# Mutations in a minibinder designed against a PucR family regulator

The target was a PucR family transcriptional regulator from Streptosporangiales, possibly a single domain of the full protein. The site comprised an exposed strand near its N-terminus, the adjoining loops and nearby helical and strand surfaces. All structures and outcomes described here were computed, and none was measured experimentally.

Target sequence: MEGRTVAAGVSEAEYDPGRLPAAVDAALRGLGFARTGAGPVTVVPEADLDSHGVLLDVLPEGVRRSYRERLLGPLEVYDAEHGTELLRTLDTFLETAGSWQRSADLLYVHVNTLRYRIQRIEEMTGRSMNSMRDRTDLYLALRCPPGDPS

Starting binder (74 residues): SFSKEDKEVLRRLKRAARPELKKLVKEGKIPEKNDPNAAFIQIVELKEPKRTRTFTFPLKSLEDFEETMDKFIA

Folding the sequences together gives this model.
Amino acid sequence: MEGRTVAAGVSEAEYDPGRLPAAVDAALRGLGFARTGAGPVTVVPEADLDSHGVLLDVLPEGVRRSYRERLLGPLEVYDAEHGTELLRTLDTFLETAGSWQRSADLLYVHVNTLRYRIQRIEEMTGRSMNSMRDRTDLYLALRCPPGDPS
Amino acid sequence: SFSKEDKEVLRRLKRAARPELKKLVKEGKIPEKNDPNAAFIQIVELKEPKRTRTFTFPLKSLEDFEETMDKFIA
Repeated sequence: MEGRTVAAGVSEAEYDPGRLPAAVDAALRGLGFARTGAGPVTVVPEADLDSHGVLLDVLPEGVRRSYRERLLGPLEVYDAEHGTELLRTLDTFLETAGSWQRSADLLYVHVNTLRYRIQRIEEMTGRSMNSMRDRTDLYLALRCPPGDPS
Repeated sequence: SFSKEDKEVLRRLKRAARPELKKLVKEGKIPEKNDPNAAFIQIVELKEPKRTRTFTFPLKSLEDFEETMDKFIA
């Protein structure tokens, strides 16, 4: 059984028969990315072809680790040294699209505590939560693997 | 024809694909139950030590996917 792999691409539904070649093309593109998967089974739906995850996966792993380290390293070190959760706070805030109340609820803190933590994150990273570019860079870094622990 | 080992790989495919297809149903991108006006395409590549086999499945729904996989696994 081992040594056998399966890769699959999946299109979205088409309701016009004239669009079926487009569905075949989408499934073939998904299959192309699925072939690069590391596991014994990889399935890539058409919707995932536009995902940042697919884009990141084409980068060398060392590049991904370095990207994360440069952007999030200060937070990782601080959290380790002080027993804090600034990384989790940042991830939650970005996943809620910057919603203060939803983030505070998910983290079980008052909004004022969240504001303080976000201010600390901005100071340590040199990035602003008011900048879409900065949010995007931090969000992508959170989806990259951490470096080797030292 | 599918060997016992091939059927085990297809069972793994079904398990891996089902959550992805359920997500597509929830997002409205494929039908849950057969829709005579709908089709989506799944292309599967089985890489074996000696050969690679490719199968194209025109499917009408998640229900159709499950029935189709069950027929090949049976």

In the starting design, the binder's first strand and the loop before it formed backbone hydrogen bonds with target T5, A7, G9, S11 and E14. Binder I41, I43 and E45 faced the target's helices, while the binder's first helix lay across target M1, R4, V6, V41, V43 and P45. All mutations were in the binder, and each mutant was made from and compared with the working design, the best one up to that point.

## E45W

Binder E45 lay against target L31, formed a salt bridge with target R35 and shared a backbone hydrogen bond with target A7. Replacing it with tryptophan was expected to reduce affinity sharply. W45 kept the backbone bond and still touched both side chains, but the salt bridge disappeared, as did the contact between binder E20 and target P45. A bulky, neutral ring was probably a poor substitute for a carboxylate beside arginine.

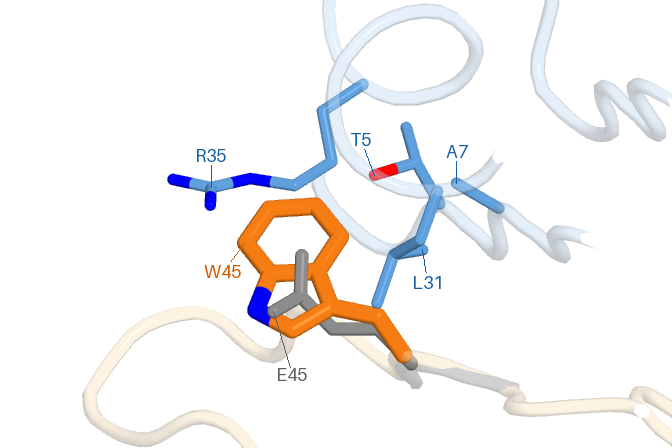
Close-up of E45W with target T5, A7, L31 and R35, showing the old side chain in gray, the new one in orange and target residues in blue. Only one of the repeated predictions is pictured each time, with dashes for its possible hydrogen bonds; the description keeps to bonds found in a majority of the models.

## I30A/A39L/P49L

These mutations fell in loops, where I30 rested on target E12 and A13, A39 bonded through its backbone to target E14, and P49 grazed target G3. Computed binding went down. A30 retained only a faint contact with A13, L39 added one with target L20, and L49 remained peripheral. Lost packing at position 30 may have contributed, but the three effects could not be separated.

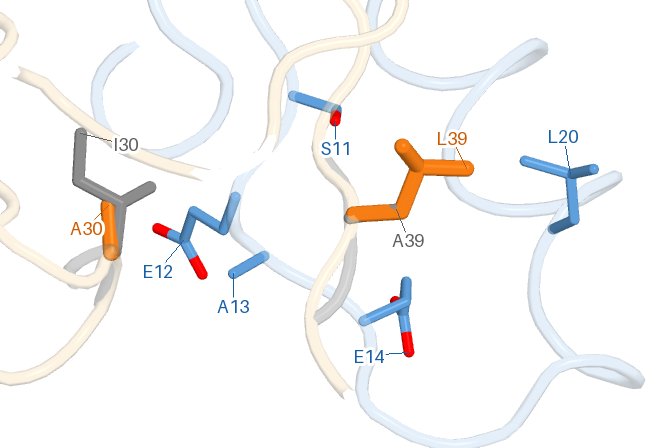
A39L and I30A with target S11, E12, A13, E14 and L20.

## I41Q

I41 sat against target A23, V24 and A27 and was hydrogen-bonded through its backbone to target S11. The predicted effect of glutamine was negative. The hydrogen bonds survived, but Q41 no longer reached A27. This nonpolar helical surface offered an amide little to pair with, which likely favored isoleucine.

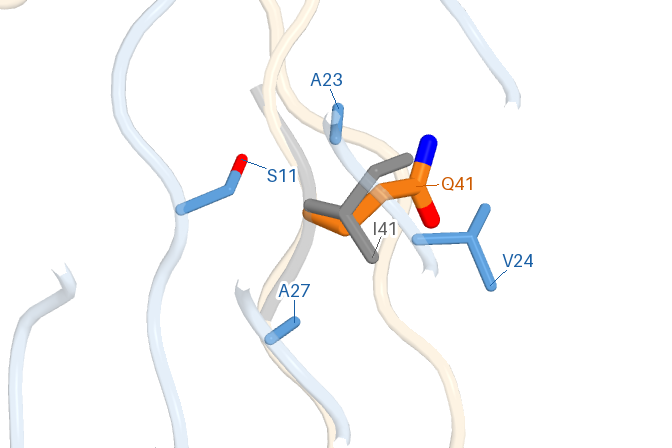
I41Q with target S11, A23, V24 and A27.

## E45H

Histidine replaced the glutamate that contacted target L31 and R35. This was expected to hurt binding, though less than tryptophan had. H45 preserved the backbone bond to target A7 and the L31 contact but lost R35 altogether. Binder I43 gained a contact with L31, apparently too little to offset the missing charge pair.

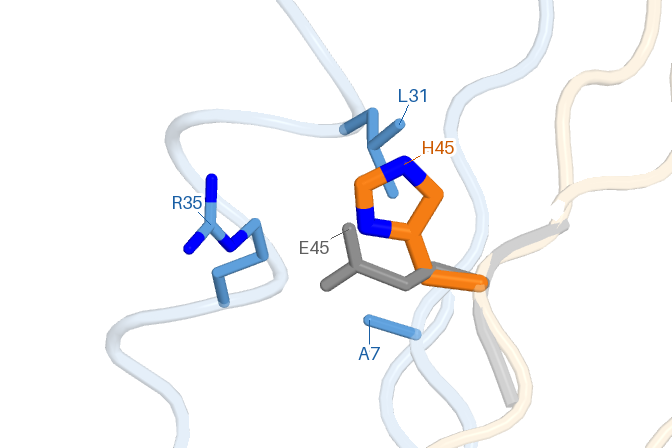
E45H with target A7, L31 and R35.

## V9I/I30V/P58E

V9, in the first helix, touched target R4 and V6; I30 met target E12 and A13; and P58 had no consistent target contact. The combination was expected to enhance affinity and became the working design. I9 additionally reached target M1, T5, P40 and V41, whereas V30 only skimmed its loop and E58 brushed target L20. Binder I41 also gained L20, while binder A16 loosened from target V41. Better filling by the extra carbon of I9 was a plausible explanation, although no mutation was tested alone.

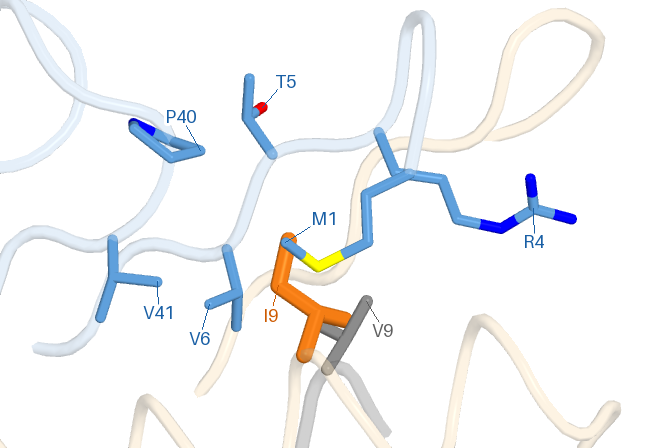
V9I with target M1, R4, T5, V6, P40 and V41.

## P31V

The loop residue P31 leaned on target Y15. Valine here was computed to be unfavorable. V31 hardly reached the tyrosine, and contacts were also lost between binder F40 and target A13 and between binder I41 and target L20. Proline may have both complemented the aromatic ring and held the loop in a shape that supported the neighboring strand.

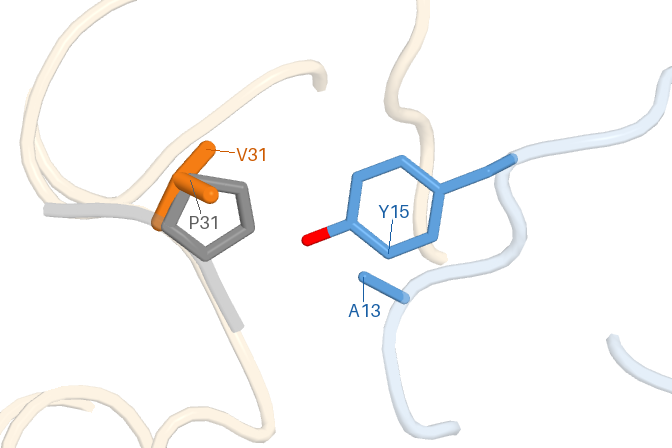
P31V with target A13 and Y15.

## L46K

L46, on the binder's first strand, made only light contact with target T5 and V6. With lysine, computed binding went down steeply. K46 was similarly marginal and now approached target R4. The binder's helix gained contacts with target V41 and P45, but E5 and D6 lost their interactions with target R4, including a salt bridge, and I9 lost target T5. Leucine may have helped seat the helix near V6, a role poorly suited to a charged residue.

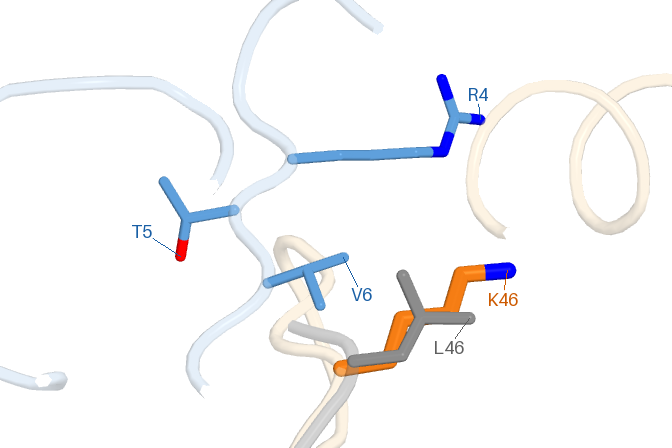
L46K with target R4, T5 and V6.

## I9V/R12L/L46H

I9 spanned the patch around target R4, V6 and V41, R12 touched target M1, and L46 grazed target T5 and V6. Together, the mutations were expected to reduce affinity. V9 retained only V6, although L12 added V41 and H46 settled against V6. Binder L13 lost V6 and V41, and the salt bridge from binder D6 to target R4 broke. The result was consistent with a preference for isoleucine at position 9, without isolating it.

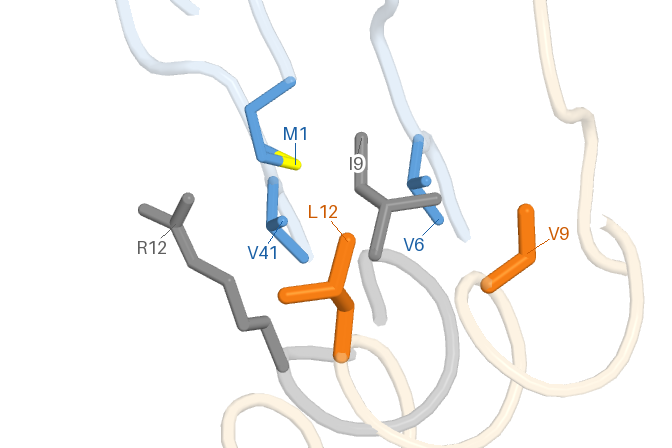
I9V and R12L with target M1, V6 and V41, with the old binder laid onto the new pose.

## L13V/E20L/E45S

L13 covered target V6 and V41, E20 touched target P45 near the like-charged target D48, and E45 paired with target R35. The predicted effect was strongly negative. V13 lost V41, L20 on the binder shifted to target V43, and S45 offered R35 a hydrogen bond in place of the salt bridge. Binder I9 also lost target T5 and V41. Any relief of repulsion near D48 was probably outweighed by poorer packing and the missing charge pair.

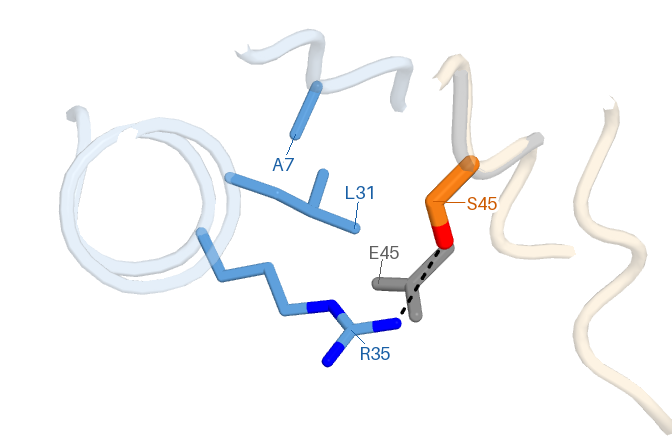
E45S with target A7, L31 and R35.

## F40S/L46E/E48M

F40 lay over target V10 and A13, while L46 and E48 lightly touched the stretch from target G3 to V6. This mutant was computed to be highly unfavorable. It could not be placed reliably on the target, so no new contacts could be assigned. Removing two hydrophobic side chains from the pairing strand may have undermined the interface or the binder's own fold.

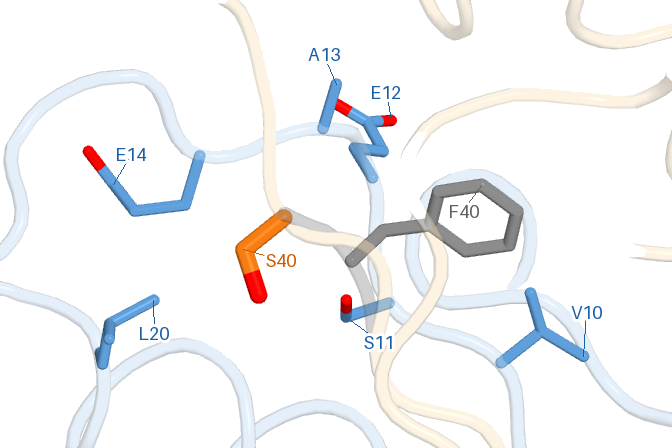
F40S with target V10, S11, E12, A13, E14 and L20.

## F40R

Here only the phenylalanine over target V10 and A13 was changed. Arginine was expected to hurt binding severely, and again the model found no trustworthy arrangement of the complex. This single mutation established the sensitivity of position 40, where a flexible, charged side chain presumably could not replace a nonpolar ring.

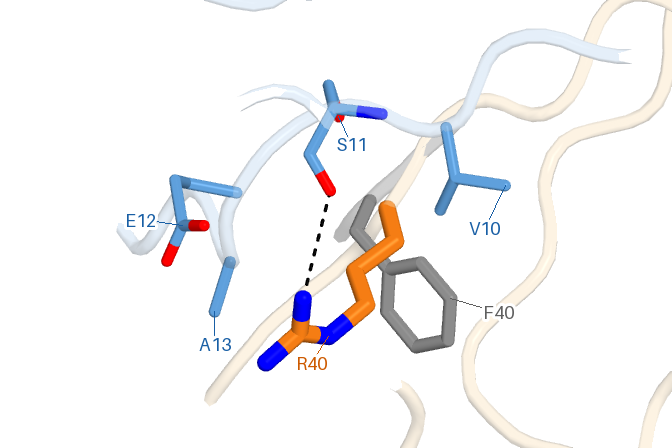
F40R with target V10, S11, E12 and A13.

## K29R/F40Y/P49V

K29 formed a salt bridge with target E12 and a backbone bond with target A13, F40 covered target V10 and A13, and P49 skirted target E2, G3 and R4. Computed binding fell markedly. Yet R29 kept its interactions and added target A47, Y40 kept both partners, and V49 still grazed G3. Binder I9 lost target V41 and binder I41 lost target L20, but binder K23 gained a salt bridge with target D48. The contacts did not explain so large a decline.

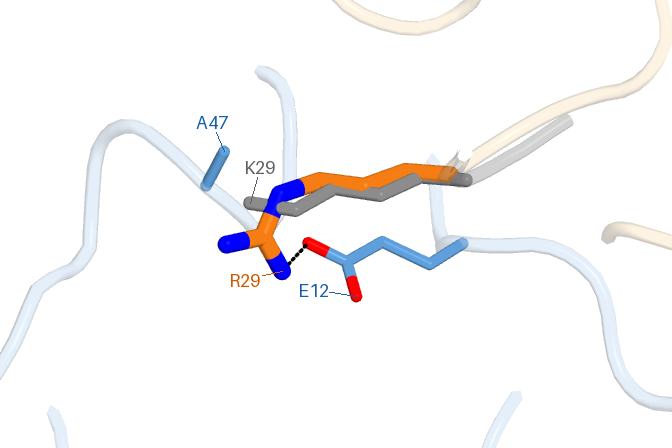
K29R with target E12 and A47.

## A39L

A39, which bonded through its backbone to target E14, was now mutated alone. The predicted effect was negative, even though L39 kept that bond and added a contact with target L20. The contacts gave no clear cause; a larger side chain may have strained the loop leading into the strand.

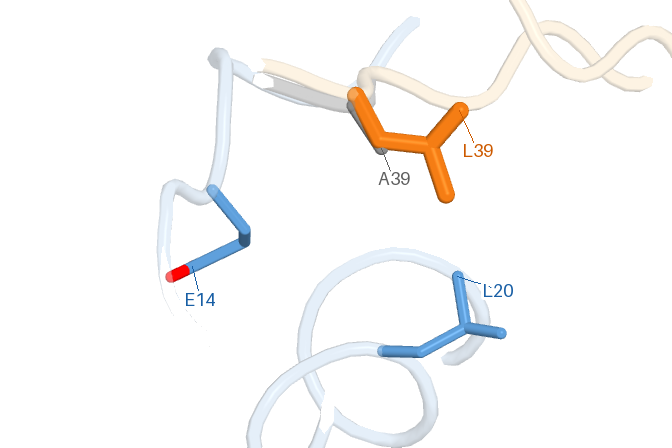
A39L with target E14 and L20.

## A16G

A16, in the first helix, only just reached target V41 and V43. Glycine was expected to reduce affinity. It stayed near both valines, but contacts shifted along the helix: binder E20 and L24 gained target V43 and P45, respectively, while binder D6 lost its salt bridge with target R4 and I9 lost target T5 and V41. Glycine's low helix propensity could account for this rearrangement.

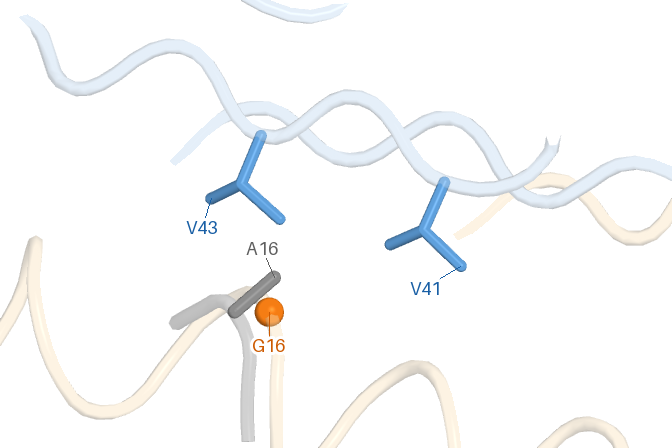
A16G with target V41 and V43.

## Q42L

Q42, on the pairing strand, rested against target V10. Leucine was computed to be favorable, and this mutant became the working design. L42 made only light contacts with target A8, G9 and V10, and binder P49 gained a contact with target R4. Closer packing at position 42 therefore did not explain the gain; a nonpolar side chain may simply have suited these surroundings better than an amide.

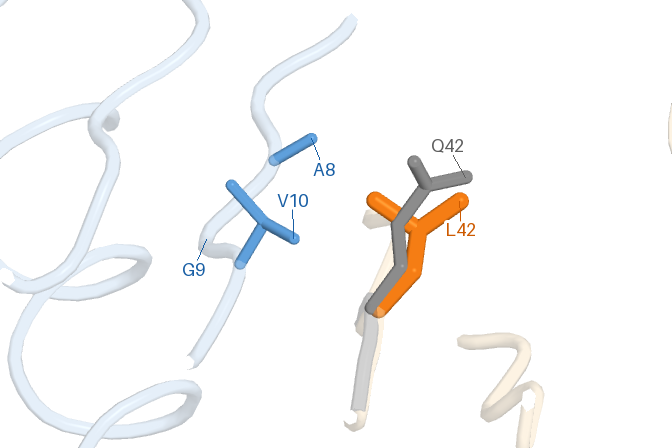
Q42L with target A8, G9 and V10.

## A17K/F40I/L42I

A17 touched target V43, F40 covered target V10 and A13, and L42 skimmed target A8, G9 and V10. Computed binding dropped substantially. I40 lost V10, which K17 and I42 now contacted, while binder I9 lost target T5 and P40 and binder E20 lost target P45. Removing the aromatic ring and bringing a charge among valines were both plausible causes, and new contacts along the strand did not compensate.

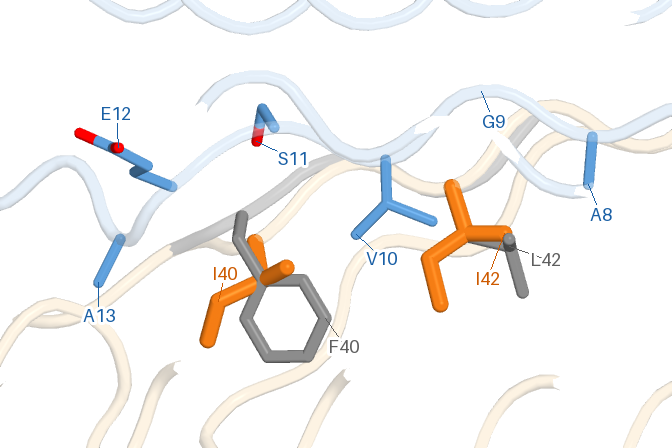
F40I and L42I with target A8, G9, V10, S11, E12 and A13.

## E20W/V30S/E45V

E20 touched target P45 close to target D48, V30 skimmed target S11, E12 and A13, and E45 engaged target L31 and R35. These mutations were expected to hurt binding. W20 lay against both P45 and D48, S30 remained marginal, and V45 kept L31 and its backbone bond but lost R35. As with every other replacement of E45, the missing salt bridge was a likely contributor.

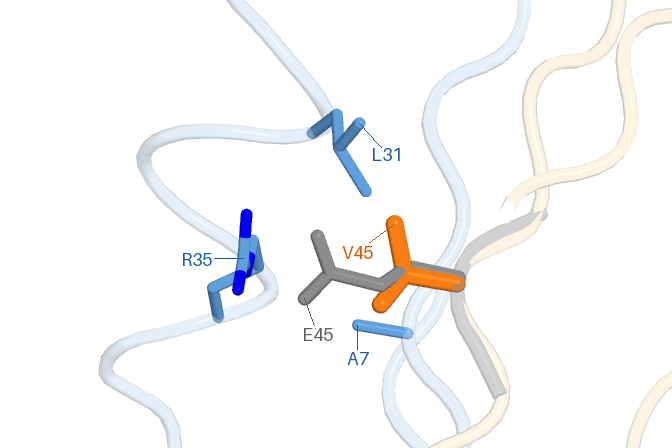
E45V with target A7, L31 and R35.

## The final design and the target's preferences

The best design carried V9I/I30V/Q42L/P58E. Its predicted binding was far better than that of the starting design, and its interface was modelled with confidence.

Final binder: SFSKEDKEILRRLKRAARPELKKLVKEGKVPEKNDPNAAFILIVELKEPKRTRTFTFELKSLEDFEETMDKFIA

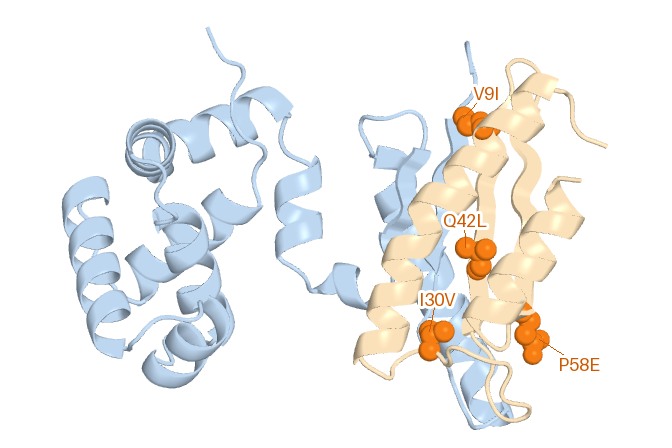
The whole final complex, with the target in pale blue, the binder in pale orange and the side chains that differ from the start as orange spheres.

The predictions favored a binder that paired with the target's exposed strand and adjoining loop through the backbone of positions 39, 41, 43, 45 and 47. Among the side chains, they favored phenylalanine at 40 over target V10 and A13, isoleucine at 41 against the target's nonpolar helix, leucine at 42 and 46, and glutamate at 45 beside target R35. Binder I43, against target A27 and L28, was never varied.

On the binder's helix, I9 and L13 covered the patch around target V6 and V41, although their support came only from combined mutations. Alanine was preferred to glycine at 16 and to leucine at 39, and proline to valine at 31. Salt bridges from binder D6 to target R4 and from binder K29 to target E12 flanked the interface.

The predictions argued against removing the negative charge at 45, replacing F40, or placing polar or charged side chains at 41 and 46. Added contacts alone were an unreliable guide, since several mutants gained them while computed binding went down.